Side-chain substitutions in a minibinder against an HxlR family activator

The surface that the binder covers on this target, an HTH-type, HxlR family transcriptional activator from Bacillales, comprises a helical face, neighbouring strands bearing an arginine and several valines and tyrosines, and a proline-rich loop. The binder is a helical minibinder of 69 residues. All structures and outcomes described here are computed predictions, and none comes from an experiment.

Target sequence: MNIIPDQCQVNQALEIFVGKWKLLILLHLIANGTTRFGEFQRVIPTITPKVLTQQLRELEEENIIERHVYPEIPPKVEYTISTYGKTLEPIFTAMHTWGQNHLLYKQSRK

Starting binder sequence: SGAMSEAERRAQGLREKREIRRLYEENRDRLSESERRFFEAAFAKFDALKEPPTPEDIEAILYEAEVEQ

Folding the sequences together gives this model.
């Protein structure tokens, strides 16, 4: 990999889930599938509706998640991870593994 | 694909609001009391907006109307 810091695509990829909540939203969608707006409020109780709406909009704009409005009573708004968004899963797995190993490394130094 | 403009987002929100209105009108005689209160609360919130709704306004308003029931 020939990395030039000003042209490195790693930083662009990181911007997809930079922010306090985006990673949690994506991990929930990968693990649990289709999720309603209110369900996110229950699993992330500290997020406000305004902030949640903004986070979901930003992920949708990148085509990482999909928003669906269903004409039922009452009307329902649901979110799913897109086929494109699922391609982040191997990256999250690698980050998880590295994080576990790093924790063990830190513990072994004492 | 690609980001929508603010105008496009508000056009989408307006279409979604119109669809919600259509659901209410088509089912008016079959709504339970709580379902009727839900729609009335939602439209009161839509009417309070100073601009056409965004899709985000739609989901926030539907959520707020639901939890008030």
């Amino acid at each position: 990999m020939n990395i030039i810091p000003d042209q490195c695509q790693v930083n662009q990829a990181l911007e997809i889930f930079v922010g306090k909540w985006k990673l949690l939203i994506l991990l929930h969608l990968i693990a649990n599938g289709t999720t309603r707006f209110g369900e996110f409020q229950r699993v992330i109780p500290t997020i406000t509706p305004k902030v949640l709406t903004q986070q979901l909009r930003e992920l949708e704009e990148e085509n990482i998640i999909e928003r669906h409005v269903y004409p039922e009573i009452p009307p329902k708004v649901e979110y799913t991870i897109s086929t494109y968004g699922k391609t982040l899963e191997p990256i999250f797995t690698a980050m998880h593994t590295w994080g576990q190993n790093h924790l063990l490394y830190k513990q072994s130094r004492k | 694909s690609g980001a929508m403009s603010e105008a496009e987002r508000r056009a989408q929100g307006l279409r979604e609001k119109r669809e919600i209105r259509r659901l209410y009108e088509e089912n008016r005689d079959r709504l339970s009391e709580s379902e009727r209160r839900f729609f009335e609360a939602a439209f009161a919130k839509f009417d309070a907006l100073k601009e056409p709704p965004t899709p985000e306004d739609i989901e926030a308003i539907l959520y707020e109307a639901e939890v008030e029931q």

Every substitution is in the binder. Each mutant is built on, and compared with, the best design so far, here called the working design.

With Glu59→Phe, predicted binding gets worse. In helix 3, Glu59 forms a salt bridge with target Arg67, hydrogen-bonds to target Tyr79 and rests against target Phe37 and Val77. Phenylalanine can make neither polar interaction, which may be why the mutant cannot be placed reliably on the target.

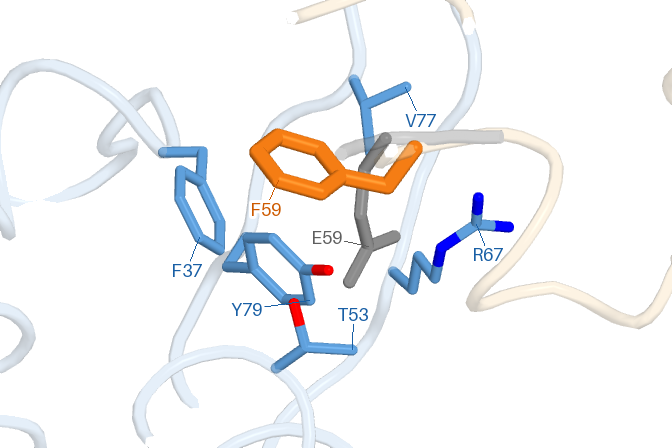
Glu59→Phe is shown with the old side chain in gray, the new one in orange, and target Phe37, Thr53, Arg67, Val77 and Tyr79 in blue. The close-ups each come from a single predicted structure, whose polar contacts are dashed; the description keeps to bonds found in a majority of the models.

The predicted consequence of Glu56→Leu is weakened binding. Glu56, also in helix 3, lies against target Thr53 and Arg57. The mutant's binding mode is uncertain, but an acid plausibly suits the neighbouring arginine better than a hydrocarbon does.

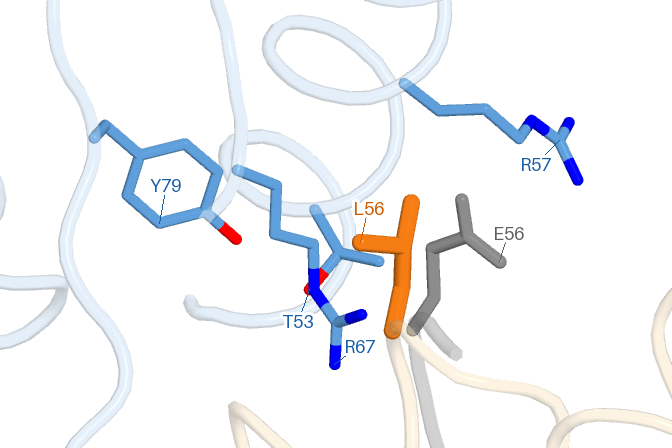
Glu56→Leu is shown with target Thr53, Arg57, Arg67 and Tyr79.

Against the working design, Arg9→Glu with Glu66→Asp is predicted to give a poorer binder. Arg9 in helix 1 touches target Arg57 despite their like charges, while Glu66 in helix 3 has no lasting contact. Reversing the charge looks attractive, yet no dependable complex emerges, and the two effects cannot be separated.

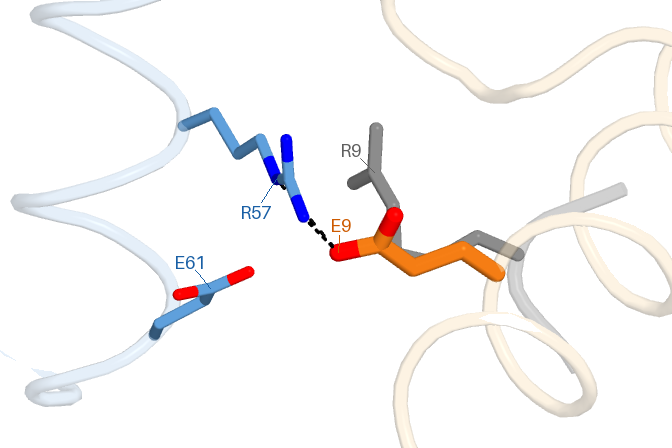
Arg9→Glu is shown with target Arg57 and Glu61.

In the model, Leu23→Tyr seems to disfavor complex formation. Leu23 in helix 1 sits against Pro71 and Pro75 of the target loop. The larger, more polar tyrosine may fit poorly there, although its contacts cannot be assigned.

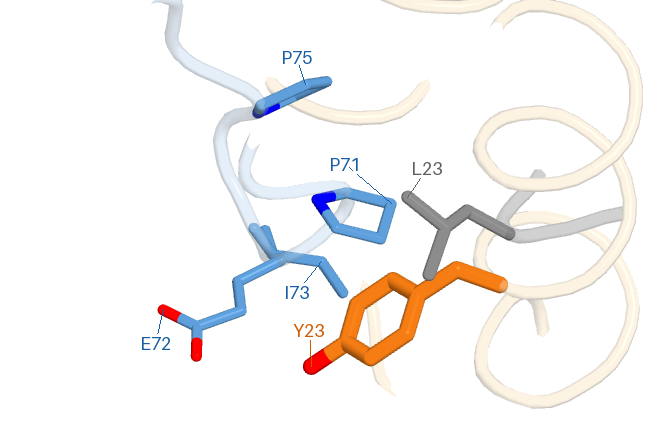
Leu23→Tyr is shown with target Pro71, Glu72, Ile73 and Pro75.

For Glu19→Lys with Asn27→Leu, predicted affinity probably sinks far below that of the working design. Both positions lie in helix 1, where Glu19 grazes target Pro71 and Asn27 meets target Ile73. The mutant has no trustworthy placement, and this pair alone cannot show which change is responsible.

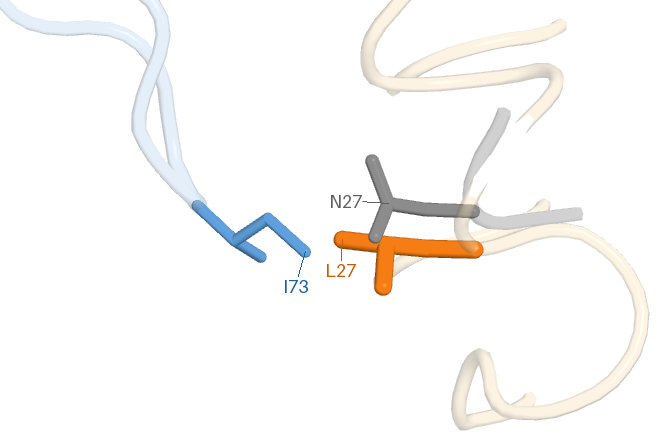
Asn27→Leu is shown with target Ile73.

When it comes to Glu66→Lys, modelled binding gets worse. Glu66 has no steady partner on the target and the mutant's position is unresolved, so the contacts do not explain the result.

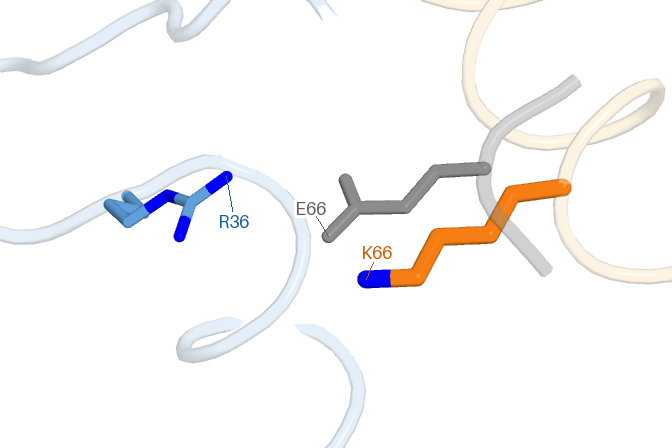
Glu66→Lys is shown with target Arg36.

The computed consequence of Arg9→Val with Phe39→Leu is weaker binding. Arg9 adjoins target Arg57, and Phe39 in helix 2 covers target Ile73 and Pro75. Either smaller side chain could give up useful packing, but the mutant complex is too uncertain to tell.

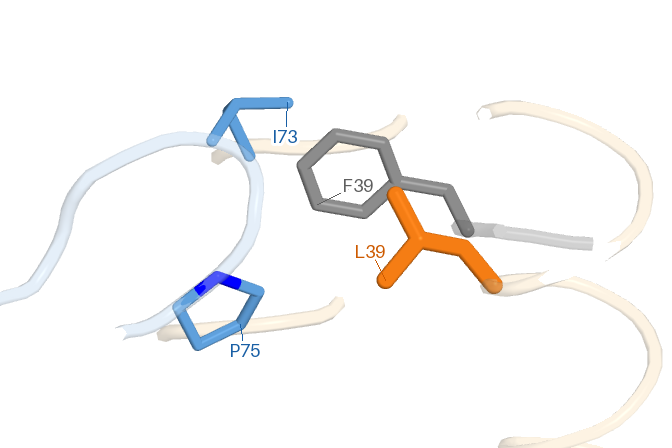
Phe39→Leu is shown with target Ile73 and Pro75.

Glu59→Asp is predicted to make a better binder. Aspartate keeps the salt bridge to target Arg67, the hydrogen bond to target Tyr79 and the contact with target Phe37, losing the one with target Val77. Taken with the phenylalanine mutant, this suggests that the carboxylate matters most, and that a shorter, less flexible chain presents it better. The mutant becomes the working design.

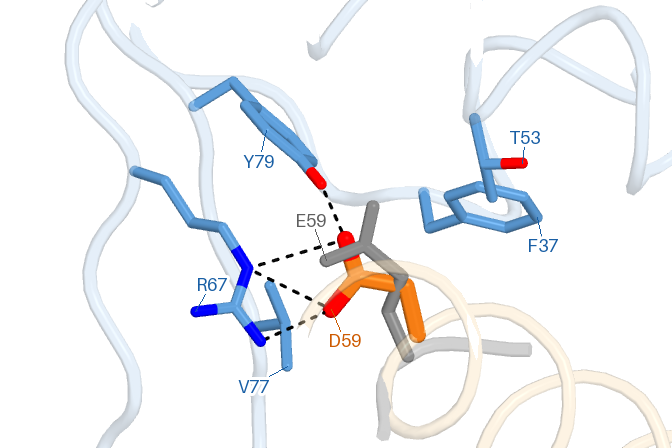
Glu59→Asp is shown with target Phe37, Thr53, Arg67, Val77 and Tyr79.

Arg9→Lys seems to leave modelled complex formation about the same. Lysine still touches target Arg57 and adds a salt bridge to target Glu61, while binder Asp59 picks up target Val77. These additions bring no clear benefit, and Arg9 stays.

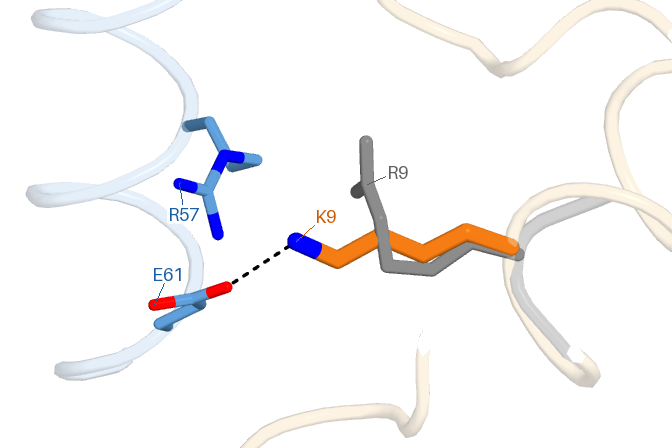
Arg9→Lys is shown with target Arg57 and Glu61.

The Glu16→Asn mutant's computed affinity probably falls far below that of the working design. From helix 1, Glu16 forms its own salt bridge with target Arg67. No reliable complex is obtained with asparagine, which lacks the charge and perhaps the reach for that interaction.

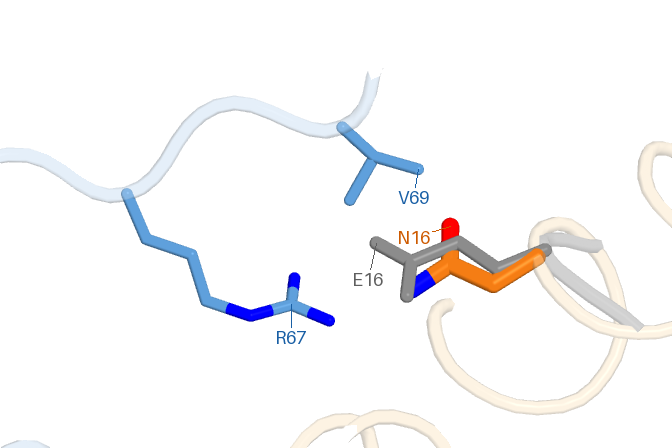
Glu16→Asn is shown laid onto the earlier design's pose, with target Arg67 and Val69.

With Leu31→Trp and Tyr63→Thr together, predicted binding gets much worse. Leu31, in a binder loop, contacts target Ile73, and Tyr63 in helix 3 spreads over target Phe37, Gly38, Gln41 and Pro49. Crowding by tryptophan or loss of the tyrosine ring could each contribute, but the mutant's arrangement is undetermined and neither change is tested alone.

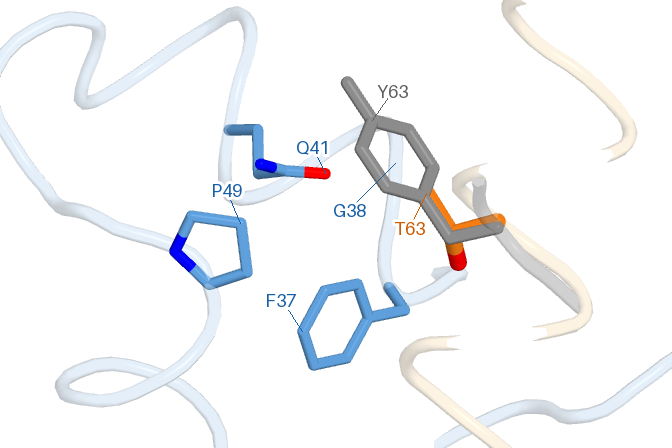
Tyr63→Thr is shown with target Phe37, Gly38, Gln41 and Pro49.

The expected consequence of Ile58→Asp is greatly weakened binding. Ile58 in helix 3 only brushes target Arg67, and the mutant is not docked convincingly, so interface contacts explain little. A charge here may disturb the binder's own hydrophobic packing.

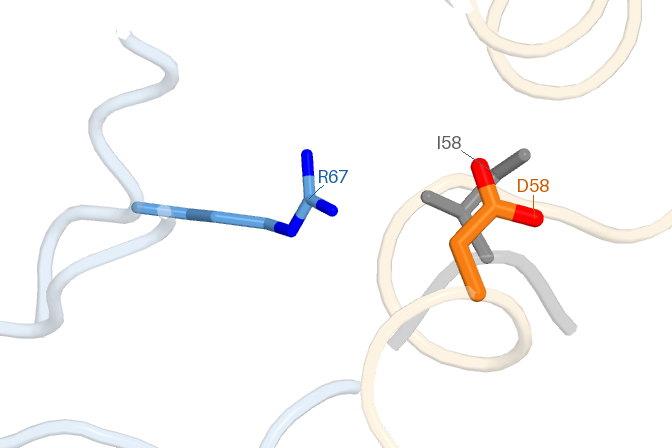
Ile58→Asp is shown with target Arg67.

Leu62→Val is predicted to leave binding essentially unchanged. Leu62 in helix 3 leans on target Pro75, which the shorter valine scarcely reaches. Close contact here appears dispensable, and the working design keeps its leucine.

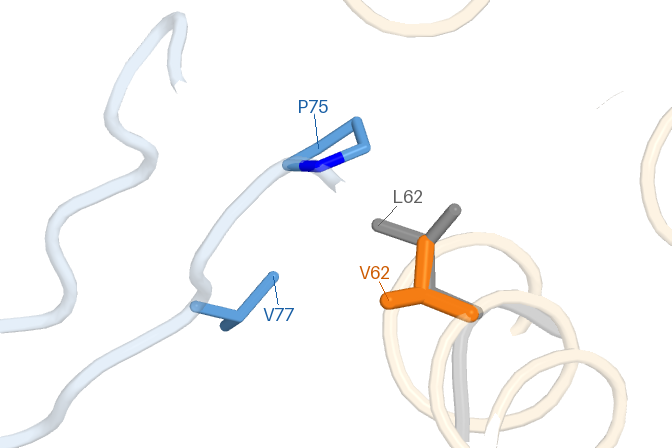
Leu62→Val is shown with target Pro75 and Val77.

Relative to the working design, Glu16→Gln seems to disfavor the modelled complex. The salt bridge with target Arg67 becomes a hydrogen bond. Binder Glu56 also loses the salt bridge it makes with target Arg57 in the working design, and lies near the like-charged target Glu60. The loss is milder than with asparagine, suggesting that both length and charge count at position 16.

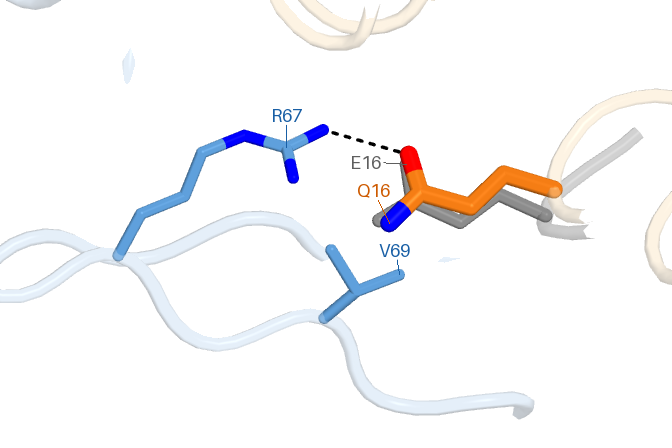
Glu16→Gln is shown with target Arg67 and Val69.

The Glu19→Met mutant's predicted affinity probably rises above that of the working design. Glu19 makes no persistent contact in this background, whereas methionine settles against target Pro71. A flexible nonpolar chain presumably suits the proline ring better than a carboxylate does. Met19 is carried forward alongside Asp59.

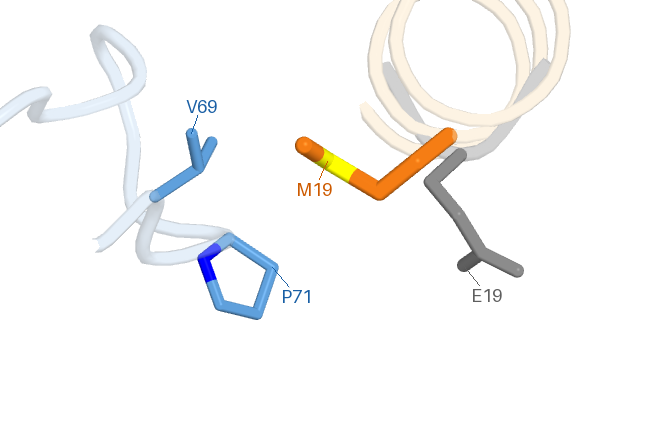
Glu19→Met is shown with target Val69 and Pro71.

As for Asn27→Leu alone, computed binding gets much worse. Both side chains lie against target Ile73, so the contacts offer no explanation. The result does suggest that this substitution contributes to the loss seen when it is paired with Glu19→Lys.

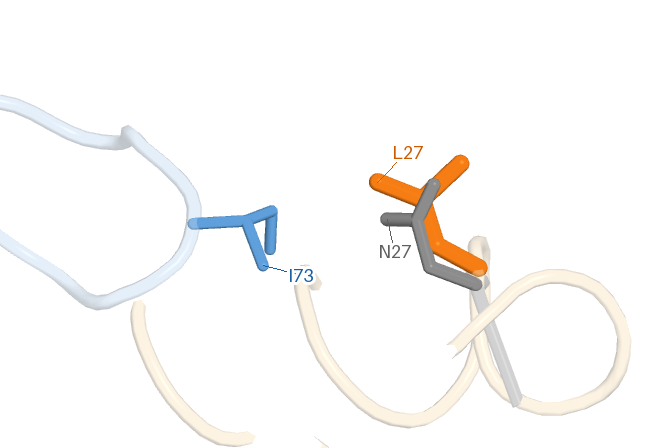
Asn27→Leu is shown beside target Ile73.

The predicted consequence of Lys50→Pro with Ala60→Ile is strengthened binding. Binder position 50 lies in a loop and has no steady target contact before or after. In helix 3, Ala60 hardly reaches target Pro49 and Thr53, whereas isoleucine fits against both, and binder Glu16 gains contact with target Val69. The added packing is a plausible cause, but proline may also stiffen the loop, and neither is isolated. Both enter the working design.

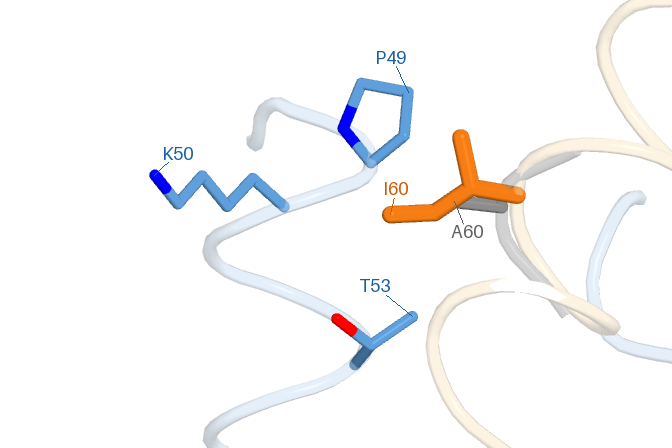
Ala60→Ile is shown with target Pro49, Lys50 and Thr53.

Gly2→Ser is predicted to give about as good a binder as before. Near the binder's amino terminus, either residue only skims target Glu61, and the serine is not adopted.

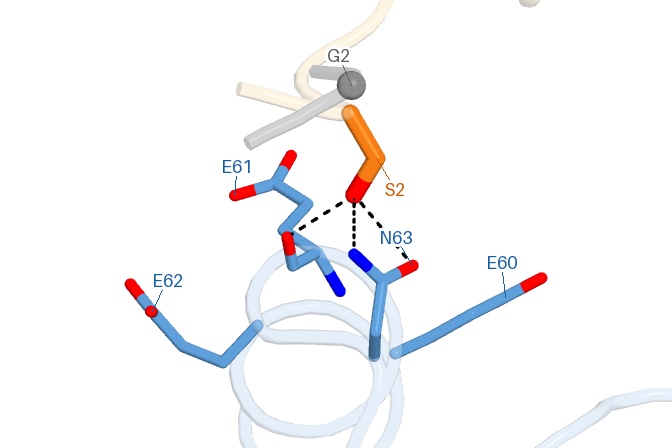
Gly2→Ser is shown with target Glu60, Glu61, Glu62 and Asn63.

Leu62→Lys seems to disfavor complex formation in the model. Leu62 now touches target Pro75 and Val77 only lightly, whereas lysine lies along target Pro75, Lys76 and Val77 and hydrogen-bonds to the backbone of that proline. The cost of placing a positive charge beside nonpolar residues and another lysine may outweigh these contacts. Leu62 is retained.

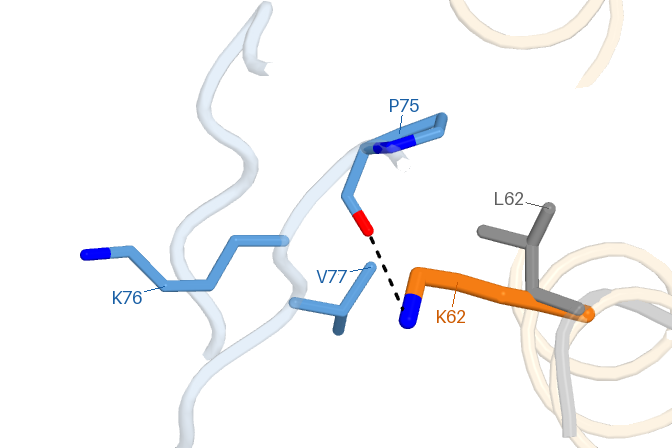
Leu62→Lys is shown with target Pro75, Lys76 and Val77.

The best design overall carries Glu19→Met, Lys50→Pro, Glu59→Asp and Ala60→Ile. It is predicted to bind far better than the starting design, and its interface is modelled with confidence.

Final binder sequence: SGAMSEAERRAQGLREKRMIRRLYEENRDRLSESERRFFEAAFAKFDALPEPPTPEDIDIILYEAEVEQ

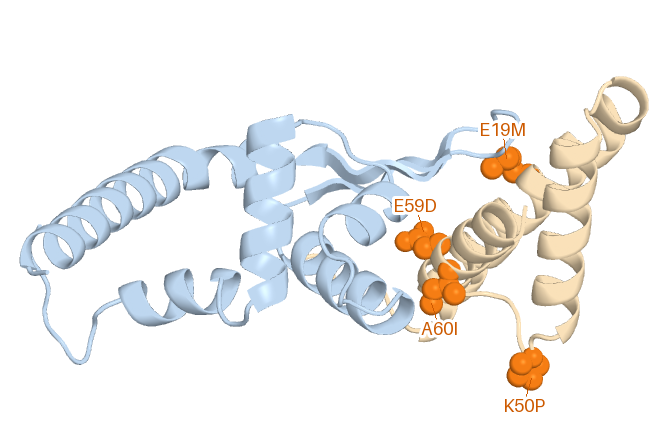
The final complex is shown with the target in pale blue, the binder in pale orange and the side chains that differ from the start as orange spheres.

The predictions favor a binder that meets the target's arginines with acids of suitable length. Target Arg67 is best served by glutamate at binder position 16 and aspartate at 59, the latter also hydrogen-bonding to target Tyr79, while glutamate at 56 pairs with target Arg57. Along the target loop from Pro71 to Pro75, the favored surface is largely nonpolar, with methionine at binder position 19 and leucine at 23. Binder Ile20, Leu31, Phe38 and Phe39 also line this loop, though none is tested alone. On the helical face, the favored design sets its Ile60 against target Pro49 and Thr53, and its Tyr63 over the patch around target Phe37.

The predictions argue against neutralizing the acids at binder positions 16, 56 and 59, and against tyrosine at 23, leucine in place of Asn27, aspartate at 58 and lysine at 62 or 66. Conservative changes at 2, 9 and 62 are tolerated without clear gain, and additional contacts alone do not guarantee stronger predicted binding.